# Side-chain swaps in an antibody Fv against zebrafish C2orf76

The target was the UPF0538 protein C2orf76 homolog from Danio rerio.

Target sequence: MMCDRAVLTVRLVRSFEHRNFKPLVFKDVNLDQTVDEFISFVKQDISVRAGLPPPFRKFDYDTLKIIHQAHGAKTNELVMSLEDDEKLILREGCRLRACGVANETELAFFKMTDYIKFKADPHSEW

Starting Fv, with VH and VL each numbered sequentially: VH: QVQLQESGPGLVKPSQTLSLTCSFSGFSLSISGMSFGWIRQPSGKGLEWLAHISPNGVTDYNPSLKSRLTISKDTSKNQVSLKITSVTAADTAVYFCARENSFRYNFGSWGQGTLVTVSS VL: DIQMTQSTSSLSASVGDRVTITCRASQSIGDRLNWYQQKPGKAVKLLIYWASFLQSGVPSRFSGSGSGTDYTLTISSLQQEDFATYFCQQHRGETWTFGQGTKLEIK

Every structure and outcome described here was computed, and none was measured.

## Candidate 1

With VH serine 102 to lysine and VL tyrosine 49 to leucine, the binder was predicted to bind the target less avidly than the starting design. VL Tyr49, a framework residue, had rested against the target's helical Ile116. The shorter leucine hardly reached it, and neighboring VL Trp50 lost its Ile116 contact too. VH Lys102 met target Glu86 but brought a positive charge near target Lys119. Either weaker packing or repulsion could have been responsible, and the start remained the running best.

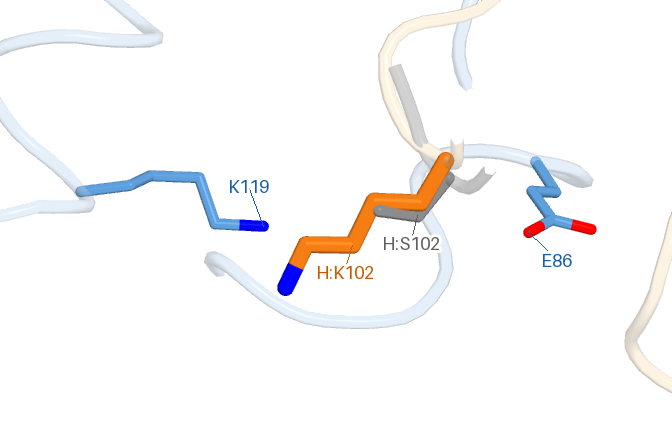
VH serine 102 to lysine beside target Glu86 and Lys119, with the old side chain gray, the new one orange and target residues blue. Throughout, dashed lines are the polar contacts of just the one model drawn; the text counts only contacts that most of the models share.

## Candidate 2

Next came VH glutamate 100 to tyrosine and VH arginine 104 to tyrosine, which greatly worsened predicted binding. VH Glu100 had lain just within reach of target Glu86 and Arg91, while VH Arg104 had leaned on target Glu86 and Ile89 and hydrogen-bonded to the latter's backbone. The variant could not be placed reliably on the target, so no new contacts could show which swap was responsible. Both were dropped.

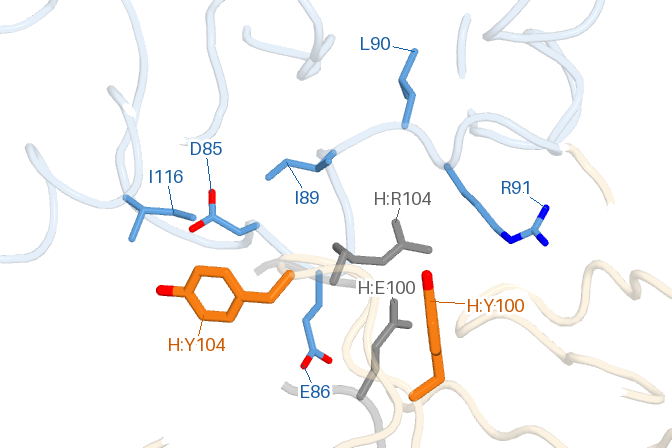
VH arginine 104 and glutamate 100, each to tyrosine, with target residues including Glu86, Ile89 and Arg91.

## Candidate 3

Against the target, the variant with VL phenylalanine 53 to histidine and VL tryptophan 96 to phenylalanine was predicted to perform far worse than the running best. VL Phe53 had covered target Thr113, Ile116 and Lys117, and VL Trp96 had lain against target Arg91. No dependable arrangement of the complex emerged. Shrinking two aromatic side chains, and making one more polar, may have loosened two regions at once. Neither swap was kept.

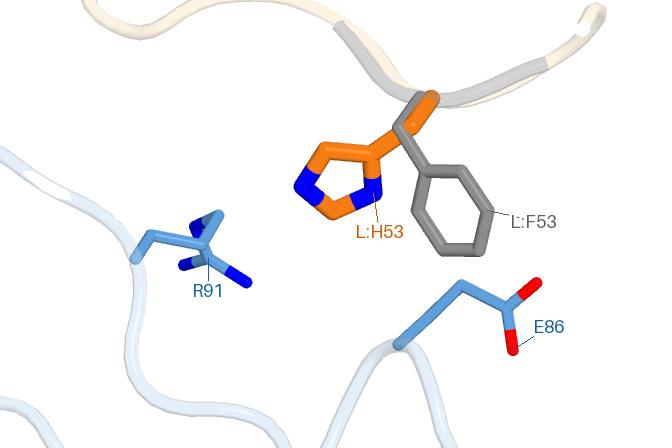
VL phenylalanine 53 to histidine, with the old binder laid onto the new pose and target Glu86 and Arg91 drawn.

## Candidate 4

With VH asparagine 56 to tyrosine and VH arginine 99 to lysine, the binder was expected to bind much as before. VH Asn56 had hydrogen-bonded to the backbone of target Ala98; tyrosine bonded to that of target Lys87 instead and touched target Cys99. VH Lys99 preserved the positive charge and the salt bridge to target Glu86. Target Arg91 traded its salt bridge with VH Asp60 for one with VH Glu100. These exchanges apparently balanced, and the running best stood.

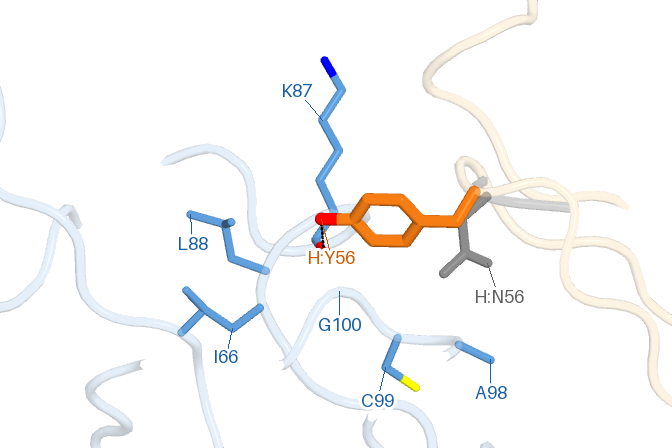
VH asparagine 56 to tyrosine among target residues including Lys87, Ala98 and Cys99.

## Candidate 5

This candidate combined VL aspartate 31 to tyrosine with VL phenylalanine 53 to histidine, which sharply worsened modelled binding. VL Asp31 had only grazed target Thr113, whereas VL Phe53 had spanned target Thr113, Ile116 and Lys117. Again the binder had no trustworthy placement, and the swaps were discarded. Two large losses now shared VL His53, suggesting that this helical surface preferred a nonpolar ring, although that swap was never tested alone.

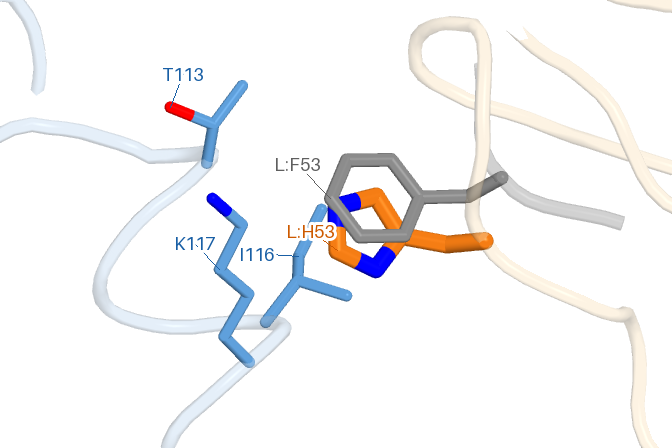
VL phenylalanine 53 to histidine beside target Thr113, Ile116 and Lys117.

## Candidate 6

The variant with VH asparagine 56 to phenylalanine and VH asparagine 101 to glycine performed on par with the running best in the predictions. VH Phe56 gave up the hydrogen bond to target Ala98 and instead lay across target Lys87, Cys99 and Gly100. VH position 101 only skimmed target Glu86 with either residue. Packing seemed an even trade for the polar contact, and neither swap was carried forward.

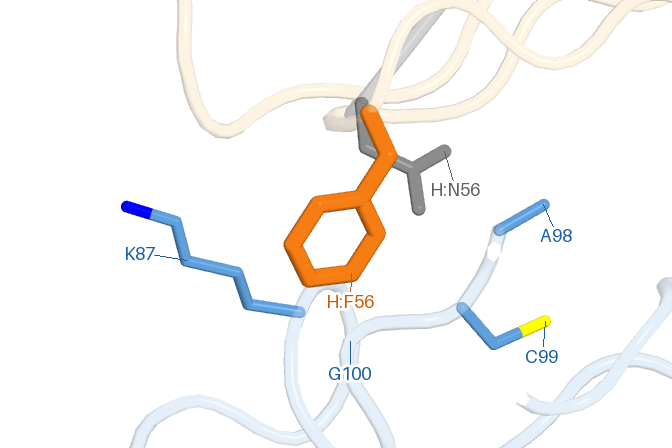
VH asparagine 56 to phenylalanine with target Lys87, Ala98, Cys99 and Gly100.

## Candidate 7

With VH serine 54 to histidine and VL glutamate 94 to glycine, the binder was predicted to bind more avidly. Neither old residue had made a lasting contact. VH His54 reached target Arg91, packing against it and forming a hydrogen bond, and VH Glu100 gained a salt bridge to the same arginine. VL Gly94 merely brushed the target, but the backbone of adjacent VL Gly93 now hydrogen-bonded to target Glu92.

Removing a negative charge near that glutamate, or making the loop more flexible, may have eased the approach, though the two swaps could not be separated. Despite losses that included the salt bridge from VH Arg99 to target Glu86, this became the running best.

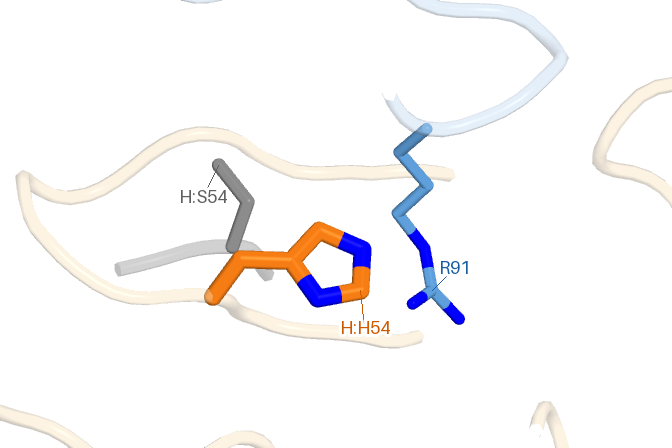
VH serine 54 to histidine next to target Arg91.

## Candidate 8

Next came VH aspartate 60 to histidine and VH phenylalanine 103 to proline, which slightly improved predicted binding. In the running best, VH Asp60 had been only marginally in touch with target Arg91. Histidine settled against target Gly93 and hydrogen-bonded to its backbone, which glycine leaves easy to approach. VH Pro103 kept phenylalanine's contacts with target Asp85 and Ile89. The small gain may have come from the new bond or from a stiffer CDR-H3 loop, and both swaps were carried forward.

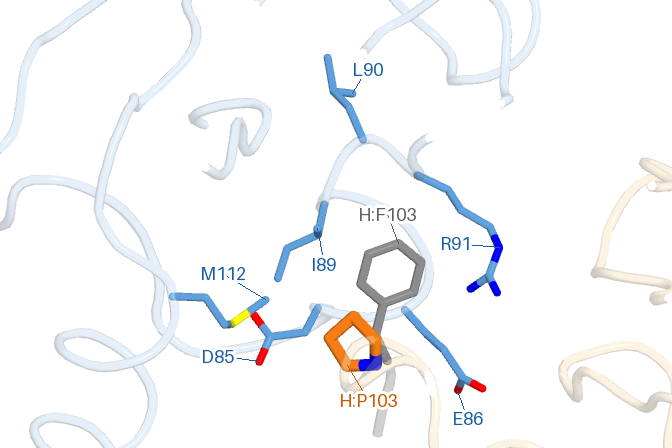
VH phenylalanine 103 to proline with target residues including Asp85, Glu86 and Ile89.

## Candidate 9

Against the target, the variant with VH phenylalanine 107 to tyrosine and VL glycine 93 to serine was computed to perform about as well as the running best. VH position 107 made no persistent contact with either ring. VL Ser93 retained the backbone hydrogen bond to target Glu92 and added a bond to target Asp36, but VH Pro103 came away from target Asp85 and Ile89. Gains and losses may have cancelled, and the swaps were set aside.

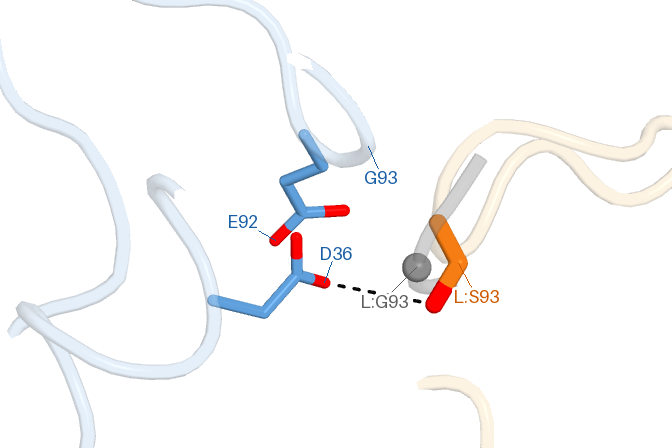
VL glycine 93 to serine with target Asp36, Glu92 and Gly93.

## Candidate 10

With VH glycine 33 to aspartate and VL histidine 91 to phenylalanine, the binder was expected to bind less avidly. Before and after, VH position 33 scarcely touched target Glu86, and VL position 91 scarcely touched target Glu92. Elsewhere, VH Pro103 lost target Ile89 while VH His60 gained contact with target Arg91. The contacts did not clearly explain the decline, and the running best was unchanged.

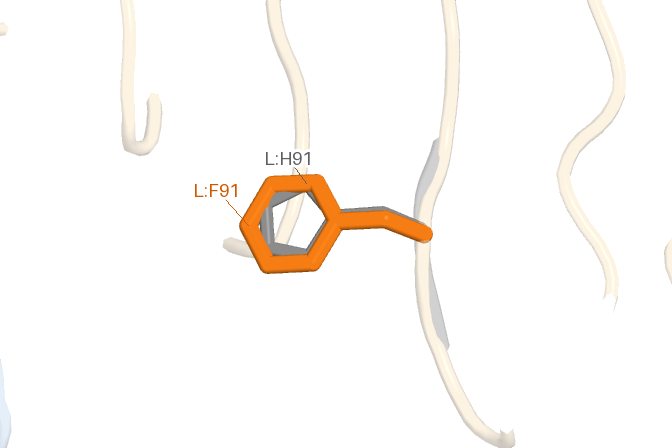
VL histidine 91 to phenylalanine, with no target residue near enough to be drawn.

## Candidate 11

This candidate paired VH glycine 33 to glutamate with VL glycine 94 to serine, which left modelled binding about the same. VH Glu33, like the glycine, stayed at the fringe of target Glu86, so an acidic residue there was not necessarily harmful. VL Ser94 made firmer contact with target Gly93. VH Ser35 gained hydrogen bonding to target Glu86, perhaps offset by VH Pro103 leaving target Asp85 and Ile89. Neither swap was retained.

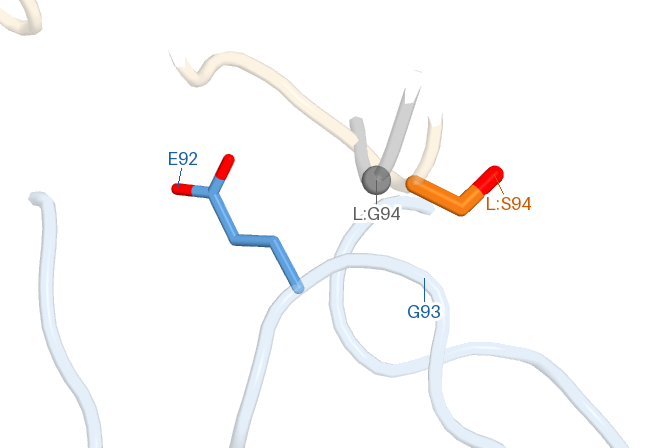
VL glycine 94 to serine beside target Glu92 and Gly93.

## Candidate 12

The variant with VH proline 55 to leucine and VH arginine 104 to tyrosine was predicted to perform better than the running best. VH Pro55 had by then no stable contact, whereas leucine extended to target Glu86. VH Arg104 had only grazed target Ile116, and tyrosine packed against both that residue and target Met112. An aromatic ring plausibly suited this hydrophobic patch better than a charged group did. Meanwhile, the hydrogen bond to target Arg91 passed from VH His54 to VH His52.

Both swaps entered the running best and shared the credit. The same tyrosine had appeared in candidate 2, so that loss probably reflected the removal of VH Glu100 or the different surrounding sequence.

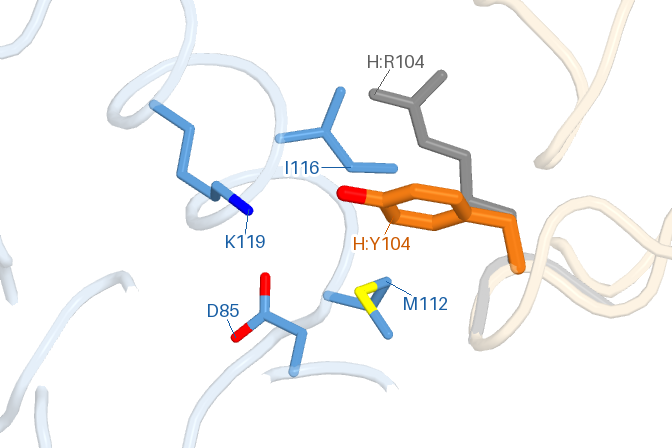
VH arginine 104 to tyrosine with target Asp85, Met112, Ile116 and Lys119.

## Candidate 13

With VH glutamate 100 to arginine and VH proline 103 to leucine, the binder was predicted to bind far less avidly. VH Glu100 had formed a salt bridge with target Arg91, and the arginine paired with target Glu92 instead. VH Pro103 had touched target Asp85, Glu86 and Ile89, of which leucine kept only Ile89. The binder shifted, and VH His52 and His54 lost their contacts with target Arg91. Charge reversal likely disrupted the cluster around that arginine, though losing proline may have contributed. Both swaps were rejected.

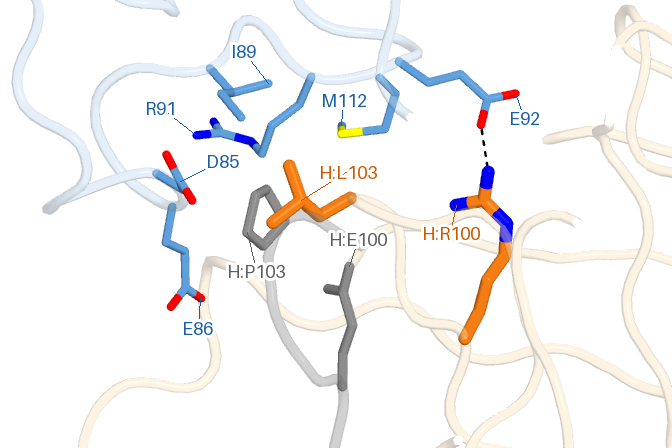
VH proline 103 to leucine and VH glutamate 100 to arginine, with target residues including Ile89, Arg91 and Glu92.

## Candidate 14

Next came VH histidine 54 to tyrosine and VL glycine 93 to lysine, which left predicted binding essentially alone. VH Tyr54 lay against target Arg91 as histidine had, adding a hydrogen bond to the backbone of target Glu86. VL Lys93 touched target Asp36 and preserved the bond to target Glu92, which used the binder's backbone and so needed no particular side chain. The extra contacts brought no evident benefit, and the running best stood.

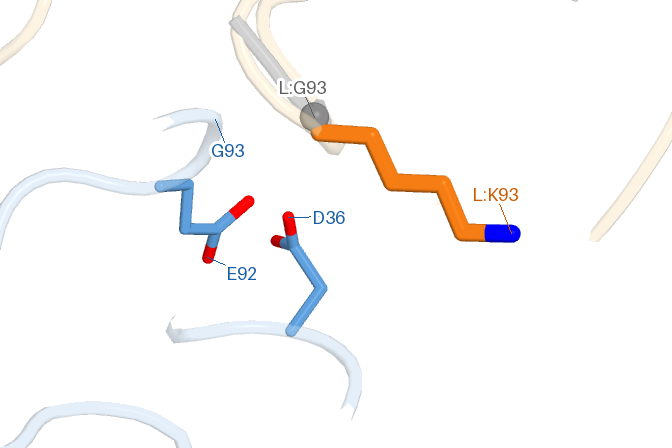
VL glycine 93 to lysine near target Asp36, Glu92 and Gly93.

## Candidate 15

Against the target, the variant with VH histidine 52 to glutamate and VH histidine 54 to glutamine was modelled as on par with the running best. VH Glu52 replaced a hydrogen bond to target Arg91 with a salt bridge, and VH Gln54 maintained the packing there. Since that arginine already had VH Glu100 as a partner, a second carboxylate may have repaid little more than the cost of shedding its water. The histidines stayed.

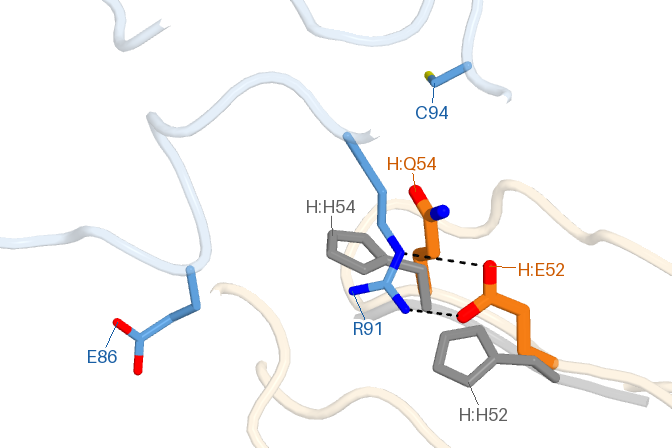
VH histidine 54 to glutamine and VH histidine 52 to glutamate, with target Glu86, Arg91 and Cys94.

## Candidate 16

With VL glycine 30 to tyrosine and VL arginine 32 to asparagine, the binder was expected to bind less avidly. VL Arg32 had lain along target Glu92 and formed a salt bridge with it, while the shorter, neutral asparagine made no lasting contact. VL position 30 remained peripheral, brushing target Asp60 in place of Asp62. VH His60 also lost its hydrogen bond to target Gly93. The missing salt bridge seemed the likeliest cause, and neither swap was kept.

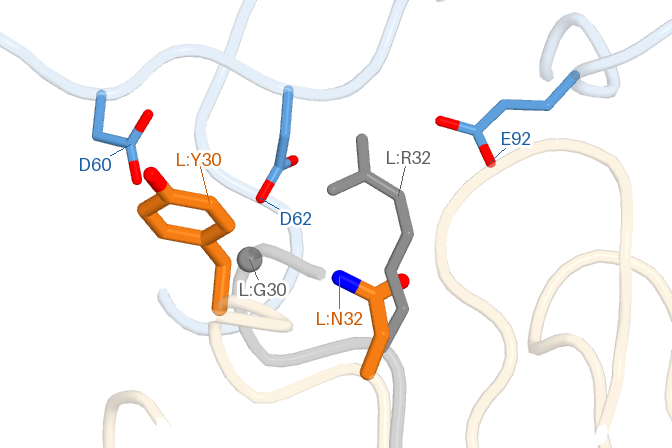
VL arginine 32 to asparagine and VL glycine 30 to tyrosine, with target Asp60, Asp62 and Glu92.

## Candidate 17

This candidate joined VH histidine 52 to tryptophan with VL arginine 32 to alanine, which worsened computed binding. VH Trp52 pressed against target Arg91 without histidine's hydrogen bond, and nearby VH His54, Leu55 and Val58 all lost packing, perhaps displaced by the larger ring. VL Ala32 no longer reached target Glu92. A second decline without VL Arg32 strengthened the case for its salt bridge, though neither candidate isolated it. The running best was retained.

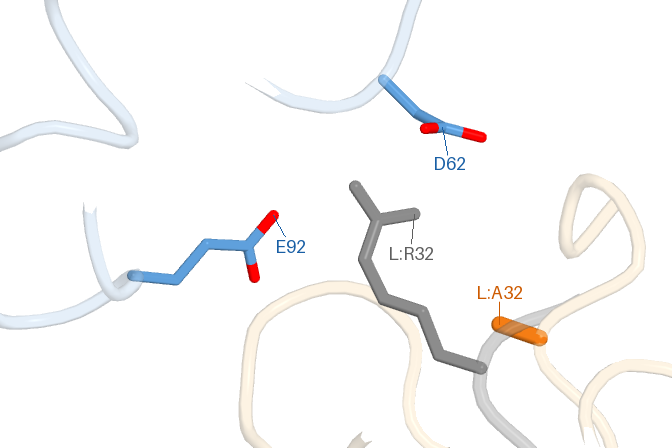
VL arginine 32 to alanine with target Asp62 and Glu92.

## Candidate 18

The variant with VH histidine 54 to serine and VH histidine 60 to serine was predicted to perform about as well as the running best. Neither serine held a steady contact, so VH position 54 lost target Arg91 and VH position 60 lost target Gly93. VH Tyr104 gained a hydrogen bond to target Lys119, but the contacts did not fully explain the tolerance. Both histidines appeared dispensable in this setting, despite having arrived in improved candidates. The serines were not adopted.

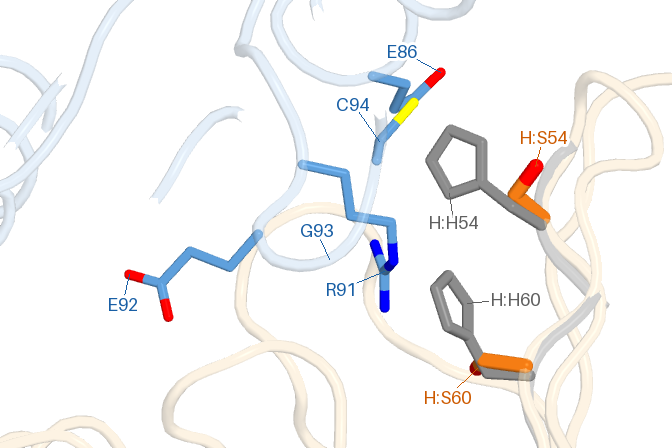
VH histidines 60 and 54, each to serine, with target residues including Arg91, Gly93 and Cys94.

## The final design

Candidate 12 was the overall best, with a confidently modelled interface and far better predicted binding than the start. In VH it carried serine 54 to histidine, proline 55 to leucine, aspartate 60 to histidine, phenylalanine 103 to proline and arginine 104 to tyrosine. In VL it carried glutamate 94 to glycine.

Final sequence: VH: QVQLQESGPGLVKPSQTLSLTCSFSGFSLSISGMSFGWIRQPSGKGLEWLAHIHLNGVTHYNPSLKSRLTISKDTSKNQVSLKITSVTAADTAVYFCARENSPYYNFGSWGQGTLVTVSS VL: DIQMTQSTSSLSASVGDRVTITCRASQSIGDRLNWYQQKPGKAVKLLIYWASFLQSGVPSRFSGSGSGTDYTLTISSLQQEDFATYFCQQHRGGTWTFGQGTKLEIK

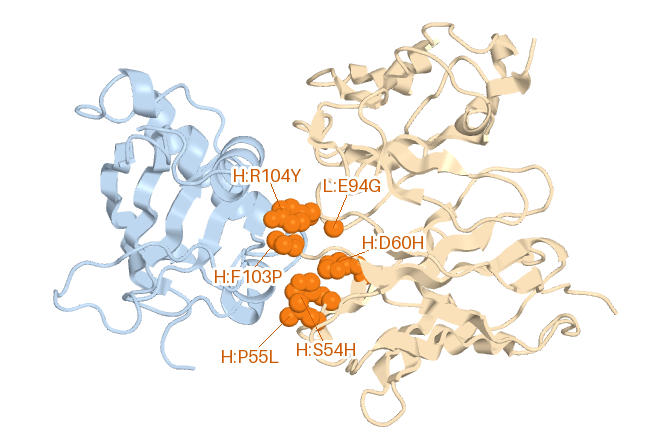
The whole final complex, with the target pale blue, the binder pale orange and side chains that differ from the start as orange spheres.

## What this target wanted from a binder

At the target's loop, the predictions favored complementary charges: acidic VH Glu100 for target Arg91, and long, basic VL Arg32 for target Glu92. VH His52, VH Tyr105 and the backbone of VL Gly93 supported those pairs with hydrogen bonds.

On the target's helix around Met112 and Ile116, they favored aromatic packing from VL Tyr49, Trp50 and Phe53 and from VH Tyr104. Nonpolar VH Leu55 and Pro103 together covered target Asp85, Glu86 and Ile89. VH positions 54, 56 and 60 and VL position 93 accepted varied side chains, and extra contacts there did not reliably help.

Because all swaps came in pairs, blame for any one remained an inference. With that limit, the predictions argued against replacing the acid at VH position 100, removing the arginine at VL position 32, or putting smaller or more polar side chains at VL positions 49 and 53.